Let us begin with a methionine. It sits in a helical stretch of our target, a DUF7793 domain-containing protein from Flavobacteriales, with an isoleucine, a leucine, phenylalanines and lysines close behind it. Facing this stretch is our binder, an antibody Fv.

Here is the target: MIKRELYSASITFDSNQILLVTFKDKVDVDLVEMIKLVDVSLEIVNNTPFYLIVDARNILGNINHEARDYITKHEAYSKLNIAQAIIVNNMPIKILANFYIKFYAQPNPVRMFSDFEEGREWLMSQ

And here is the starting design: VH: QVQLQQSGAELVRAGSSVKMSCKASGYISKDEYINWVKQRPGQGLEWIGYIDLGNGETSYNEKFKGKTTLTVDRSSSTAYMQLRSLTSEDAAVYFCARYIAIDPDDDDDEYMSWGQGTTLTVSS VL: DIQMTQTTSSLSASLGDRVTISCRASQDIDKILNWYQQKPDGTVKLLIYYADNLQSGVPSRFSGSGSGTDYSLTISNLEHEDIATYFCQQVLALPLTFGGGTKLEIK

A model of the two together, with the target as the first chain:
Amino acid sequence: MIKRELYSASITFDSNQILLVTFKDKVDVDLVEMIKLVDVSLEIVNNTPFYLIVDARNILGNINHEARDYITKHEAYSKLNIAQAIIVNNMPIKILANFYIKFYAQPNPVRMFSDFEEGREWLMSQ
Amino acid sequence: QVQLQQSGAELVRAGSSVKMSCKASGYISKDEYINWVKQRPGQGLEWIGYIDLGNGETSYNEKFKGKTTLTVDRSSSTAYMQLRSLTSEDAAVYFCARYIAIDPDDDDDEYMSWGQGTTLTVSS
Amino acid sequence: DIQMTQTTSSLSASLGDRVTISCRASQDIDKILNWYQQKPDGTVKLLIYYADNLQSGVPSRFSGSGSGTDYSLTISNLEHEDIATYFCQQVLALPLTFGGGTKLEIK
């Protein structure tokens, strides 16, 4: 298991090819931070396809529109990502994630969960 | 179709507390939130906070922390809002509003609905 | 906190008119915005969600538009039942915040 710590999140990659991004409490994610998050993630996975878990249960800040646009349009990241589970239990973030999933084209399967283990189990079935 | 039924108008003495209810009926999913909104006469709308109808977790507007307590009775799908230490500034209409997570696979999505409002009058 | 501004507090129009109500956010809210109608009897309902999606059961003469910080609600072919106050609300960040409202009257 490989681990990295950033300002906004901890990132791990394990032997099941699960890339886990765990967002920290009370941080805002801007474009500069998202670029770092993507660069570190791509370094860790080293061209290995990955299942993505985004644990956003602790986030109270925003991921601003520039950051969201950057990751959505990132071709190398999208090509390696097999599927994504988003873990949220906060109303505004859950609403944002649902609008993102409903109204933007997704090249890979994406689902939202309130329970981490439910999300991981769904992800491993993909 | 979910409907929200709020408790009746209240006339309460300054300095005391009041507890009002918001009952959700119809088909209820696990990802539902009851929000509370204050409207004073001739003024706009203020968000008070929300409660997760399924697990009772809350989030409050900082302005209303200390003034309000949100609770839920899961068995009856009823949310409650208690206001304490009432003053004339608390006299208002209070709405509950249901927000749900939109299911991307459901074409008949009902994103949110409002209760009819509960009028609170505060006497000195 | 994200401030929502509706600079027009009241608006008067004739039956059949096309009316546009504006709402401005203090920062980019990425279309995470709702429009509500409050009738004179005090009842409130959702008209538009995610800036431009019509809620089921709302007449098609209502439409929403905008992105970033600038949003609009348009009512085409104004009817008597459209007498109401219209509020925008951002749902991107806590605390959730509303515009001050625009009261629509029929001449």

Every structure and outcome we discuss comes from computation, and none from experiment. Binder residues carry H: for the heavy chain or L: for the light chain, while target residues have no prefix. Numbering runs sequentially along each chain and follows no antibody convention.

At the outset, our methionine, Met91, lies among H:Tyr33, H:Asn35, H:Tyr50 and H:Tyr99, and nearby Lys94 forms a salt bridge with H:Asp31. The light chain lays L:Tyr49 and L:Tyr50 against Phe99 and Phe103, and pairs L:Asp30 with Arg68. This design is our first running best, and each mutant is built on the running best of the moment.

## Mutant 1: L:V91M

L:V91M leaves the predicted hold of the binder on the target about as it was. In CDR-L3, L:Val91 only grazes Pro92 and Ile95. The longer methionine reaches Met91 as well, but just as lightly, so its extra length seems to buy no firm packing. We keep the starting design.

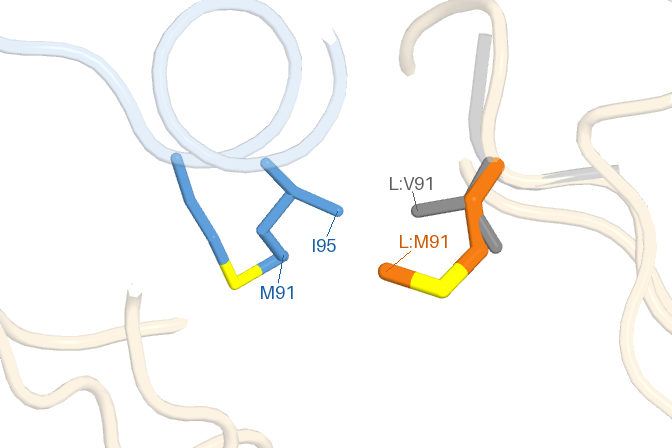
Here is L:V91M beside Met91 and Ile95, with the old side chain gray, the new one orange and the target's residues blue. The close-ups each come from a single predicted structure, whose polar contacts are dashed; the discussion ignores those that don't recur across predictions.

## Mutant 2: L:D30S

The binder bearing L:D30S is predicted to stick about as well as the running best. In CDR-L1, L:Asp30 rests against Arg68 and forms a salt bridge with it. Serine gives up the charge but makes a hydrogen bond to the same arginine, which may be compensation enough. Elsewhere, H:Ile102 loses touch with Phe99. The aspartate stays.

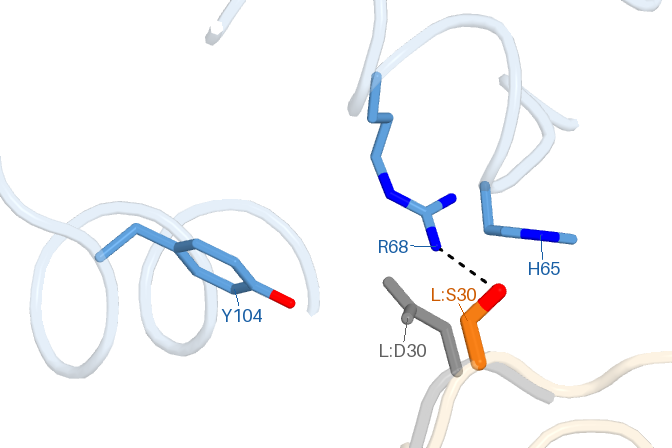
We see L:D30S with His65, Arg68 and Tyr104 of the target.

## Mutant 3: H:Y50R

The computed consequence of H:Y50R is greatly weakened binding. H:Tyr50, in CDR-H2, presses against Met91 and hydrogen-bonds to its backbone. With arginine there, the binder cannot be placed reliably, so we have no new contacts to read. A flexible, charged side chain is presumably a poor substitute for a ring beside this greasy methionine, and we drop the change.

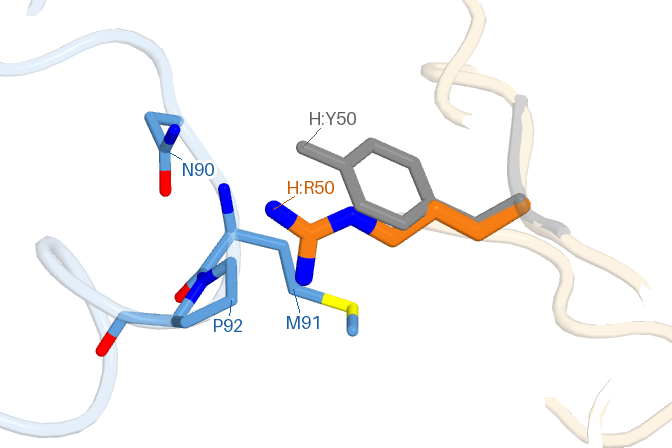
H:Y50R is laid onto the earlier design's pose, near Asn90, Met91 and Pro92.

## Mutant 4: H:Y99F

H:Y99F leaves the modelled hold essentially unchanged. This CDR-H3 residue lies against Met91 and Ile95 whether it is tyrosine or phenylalanine. That suggests the ring does the work and the hydroxyl adds little. With nothing gained, we retain the tyrosine.

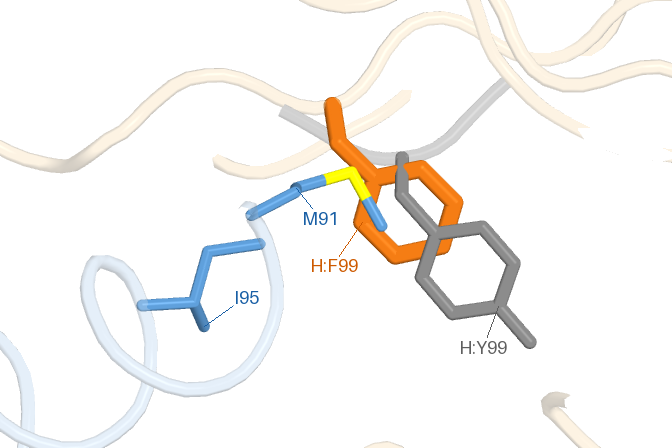
H:Y99F appears alongside Met91 and Ile95.

## Mutant 5: L:L96Q

The binder bearing L:L96Q is expected to stick better than the running best. L:Leu96, in CDR-L3, merely brushes Met91, and the glutamine brushes both Met91 and Ile95, which hardly explains the gain.

More happens farther away. L:Tyr50 now leans on Ile95 and hydrogen-bonds to its backbone, and L:Lys31 meets Phe99, while H:Ile102, H:Tyr111 and L:Tyr49 all let go of that phenylalanine. The benefit may therefore come from the way the interface resettles. This mutant becomes the running best.

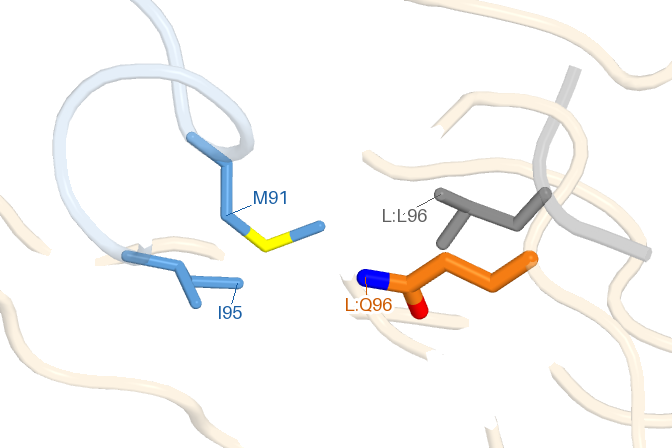
This view shows L:L96Q with Met91 and Ile95.

## Mutant 6: L:Y50N

The predicted consequence of L:Y50N is much weaker binding. In the running best, this CDR-L2 tyrosine spans Ile95, Phe99 and Phe103, with hydrogen bonds to Asn98 and the backbone of Ile95. Asparagine keeps only the contact with Phe99. It can form hydrogen bonds, but is probably too short to reach these partners. In addition, L:Asp30 loses a hydrogen bond to His65, and L:Lys31 parts from Phe99. We set the mutant aside.

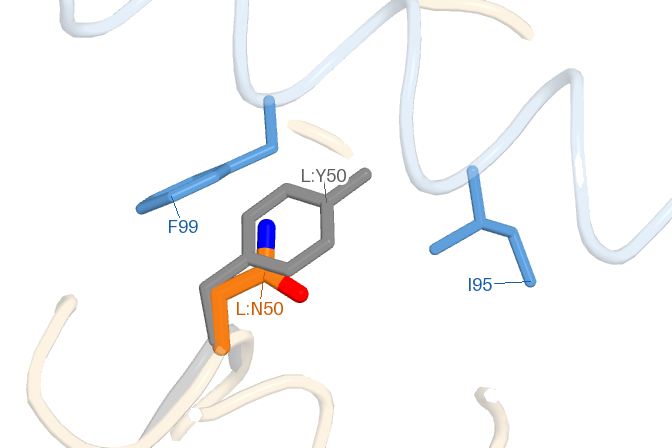
L:Y50N is shown near Ile95 and Phe99, with the old binder laid onto the new pose.

## Mutant 7: L:Y50F

L:Y50F leaves the computed hold far looser than that of the running best. Only the hydroxyl is removed, yet the hydrogen bonds vanish along with the packing against Ile95 and Phe103, leaving just Phe99. The binder shifts on the target: L:Lys31 and L:Ile32 come away from Phe99, and L:Val91 from Ile95.

Taken with the asparagine result, this suggests that the position needs both a ring and a polar tip at its far end. We keep L:Tyr50.

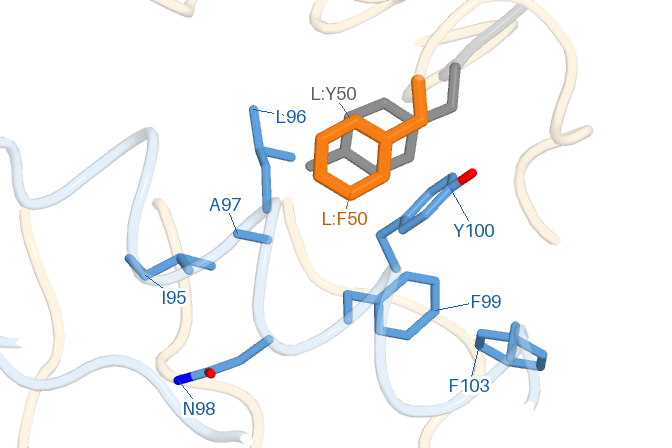
L:Y50F is drawn with the target stretch from Ile95 to Tyr100, plus Phe103.

## Mutant 8: H:P104V + L:A93R

The binder bearing H:P104V + L:A93R is predicted to stick better than the running best. In CDR-H3, H:Pro104 rests on Ile101, whereas the valine finds no lasting partner. In CDR-L3 the reverse happens: L:Ala93 has no consistent contact, and the long, positive arginine forms a salt bridge with Asp28 in a target loop.

Meanwhile, L:Asp30 gains packing against Asn64 and hydrogen bonds to Asn62 and the backbone of His65, and L:Lys31 leaves Phe99. The new polar contacts are a tempting explanation, but the changes arrive together, so we cannot credit either alone. Both go forward into the running best.

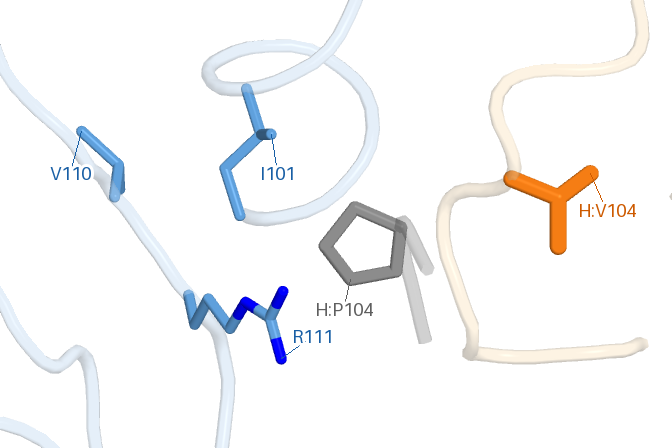
Here H:P104V is pictured with Ile101, Val110 and Arg111.

## Mutant 9: L:V91L

The modelled consequence of L:V91L is strengthened binding. Valine and leucine both sit against Ile95, so the partner alone does not tell us why. Leucine, a carbon larger, may fill the space more snugly. Recall that methionine makes little difference here, though in an earlier design, so shape or surroundings may matter more than size. The running best now includes L:Leu91.

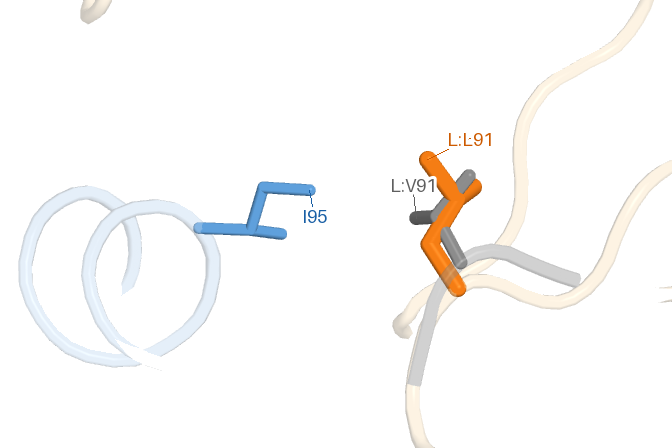
We look at L:V91L next to Ile95.

## Mutant 10: L:D30K

L:D30K leaves the predicted hold far looser. By now L:Asp30 engages Asn62, Asn64 and the backbone of His65, besides its salt bridge with Arg68. Lysine gives all this up for glancing contact with Asn62 and Phe99, plausibly because Arg68 repels its positive charge.

The loss spreads: L:Leu92 separates from Asn62, and the salt bridge between L:Arg93 and Asp28 breaks. H:Tyr50 regains its hydrogen bond to the backbone of Met91, evidently too little to compensate. We discard the change.

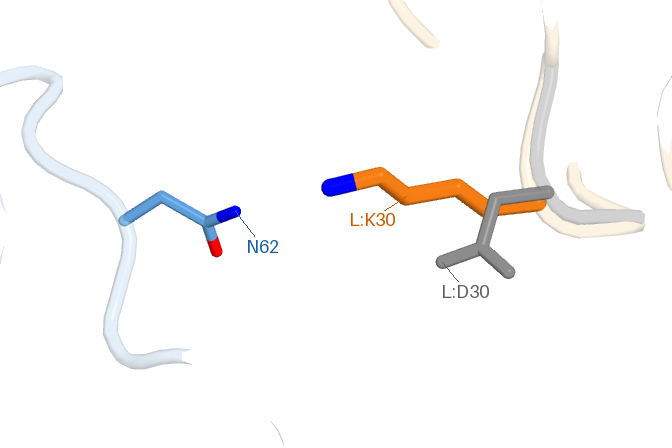
L:D30K is seen beside Asn62, with the old binder laid onto the new pose.

## Mutant 11: H:Y111L

The binder bearing H:Y111L is expected to stick worse than the running best. At this stage H:Tyr111, in CDR-H3, makes no stable contact with the target. Leucine skims Asn98 and Lys102, and the hydrogen bond from H:Tyr50 to the backbone of Met91 returns. These contacts do not account for the loss; perhaps the ring helps support its own loop. The tyrosine remains.

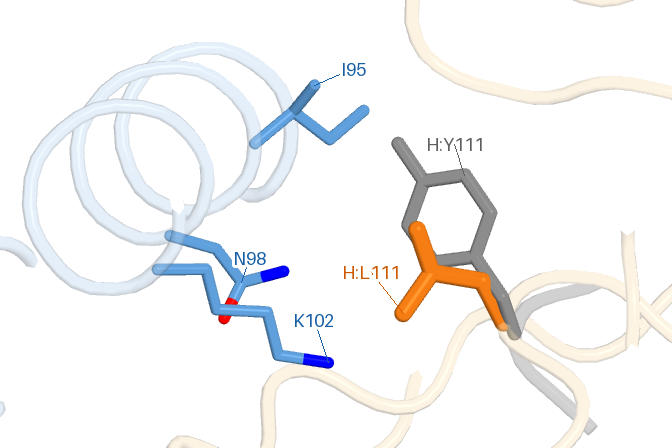
H:Y111L is displayed with Ile95, Asn98 and Lys102.

## Mutant 12: L:N53H + L:L92F

The computed consequence of L:N53H + L:L92F is weakened binding. In CDR-L2, histidine lies against Phe103 just as L:Asn53 does. In CDR-L3, phenylalanine meets the target's Asn62 and Leu96 just as L:Leu92 does. The bulkier rings may fit less comfortably, but the unchanged partners offer no explanation, and we cannot say which change is responsible. Neither is carried forward.

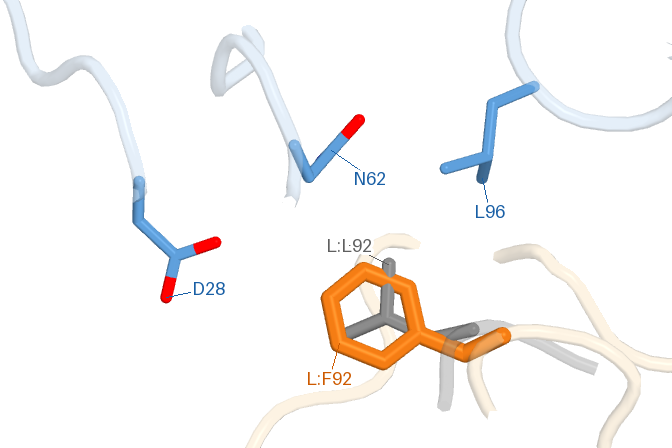
This close-up shows L:L92F with the target's Asp28, Asn62 and Leu96.

## Mutant 13: H:Y99E

H:Y99E leaves the modelled hold much looser than that of the running best. The tyrosine covers Met91 and Ile95, while the glutamate mutant yields no trustworthy arrangement of the complex. Since phenylalanine is tolerated here in the starting design, the likely trouble is losing the ring and bringing a charge against nonpolar side chains. We keep H:Tyr99.

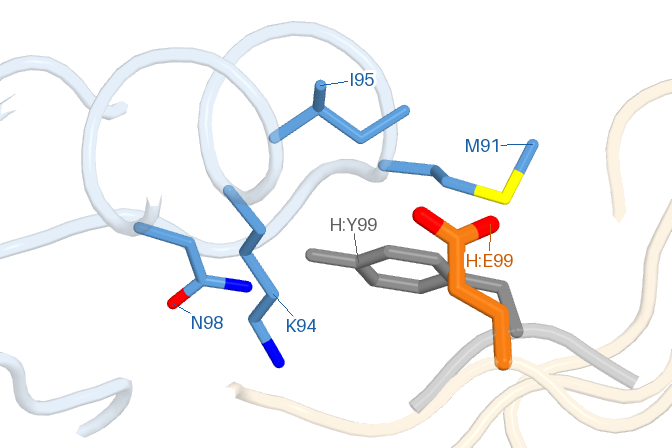
H:Y99E is drawn with Met91, Lys94, Ile95 and Asn98.

## Mutant 14: L:D30P

The binder bearing L:D30P is predicted to stick worse than the running best. Proline's side chain can supply neither the aspartate's hydrogen bonds nor its salt bridge, and it only brushes Asn62 and Phe99. Again L:Leu92 loses Asn62, and H:Tyr50 recovers its bond to the backbone of Met91.

The penalty is smaller than with lysine, perhaps because proline brings no positive charge and the bridge to Asp28 survives. Serine, tolerated before this network forms, at least keeps a hydrogen bond to Arg68. The aspartate stays.

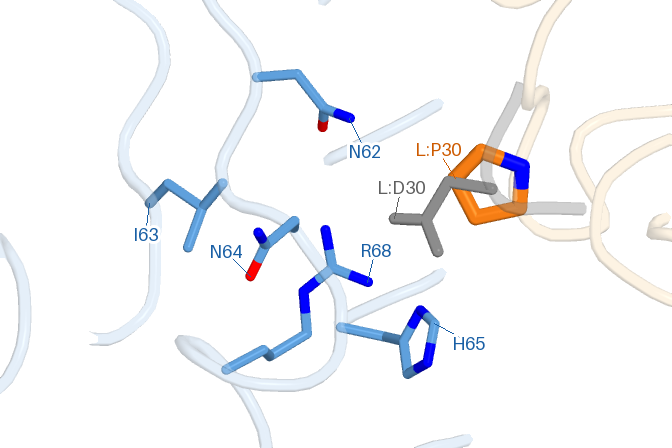
L:D30P appears with Asn62, Ile63, Asn64, His65 and Arg68.

## What this target wants

Our overall best is mutant 9, which carries H:P104V + L:V91L + L:A93R + L:L96Q. It is predicted to bind far better than the starting design, and its interface is modelled with confidence.

Here is its sequence: VH: QVQLQQSGAELVRAGSSVKMSCKASGYISKDEYINWVKQRPGQGLEWIGYIDLGNGETSYNEKFKGKTTLTVDRSSSTAYMQLRSLTSEDAAVYFCARYIAIDVDDDDDEYMSWGQGTTLTVSS VL: DIQMTQTTSSLSASLGDRVTISCRASQDIDKILNWYQQKPDGTVKLLIYYADNLQSGVPSRFSGSGSGTDYSLTISNLEHEDIATYFCQQLLRLPQTFGGGTKLEIK

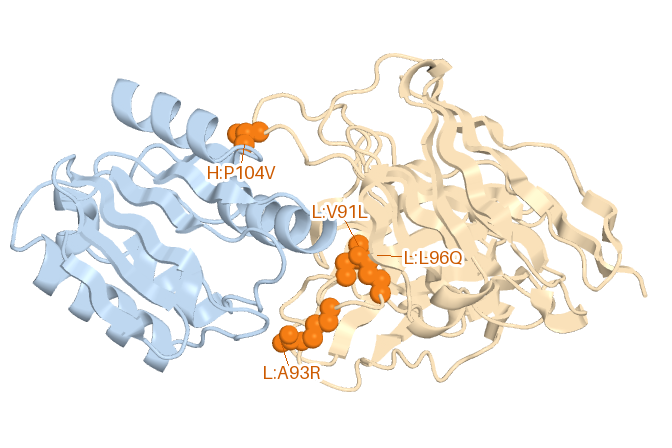
The whole final complex shows the target in pale blue, the binder in pale orange and the side chains that differ from the start as orange spheres.

So we return to our methionine. The predictions favor aromatic rings around Met91, supplied by H:Tyr33, H:Tyr50 and H:Tyr99, the last of which can apparently spare its hydroxyl. Along the helix, they favor L:Leu91 against Ile95, L:Gln96 nearby for what seems an indirect benefit, and especially L:Tyr50, which covers Ile95, Phe99 and Phe103 while hydrogen-bonding to the backbone.

Around that nonpolar patch, they favor complementary charges: H:Asp31 for Lys94, L:Asp30 for Arg68 and its polar neighbors, and L:Arg93 for Asp28, although the first is never varied and the last is tested only alongside H:Val104.

They disfavor trading the rings at H:Tyr50 and H:Tyr99 for charged side chains, stripping L:Tyr50 of its ring or hydroxyl, and putting lysine or proline in place of L:Asp30. They also argue against L:N53H + L:L92F as a pair, and against assuming that a residue such as H:Tyr111 is free to change just because it makes no steady contact with the target.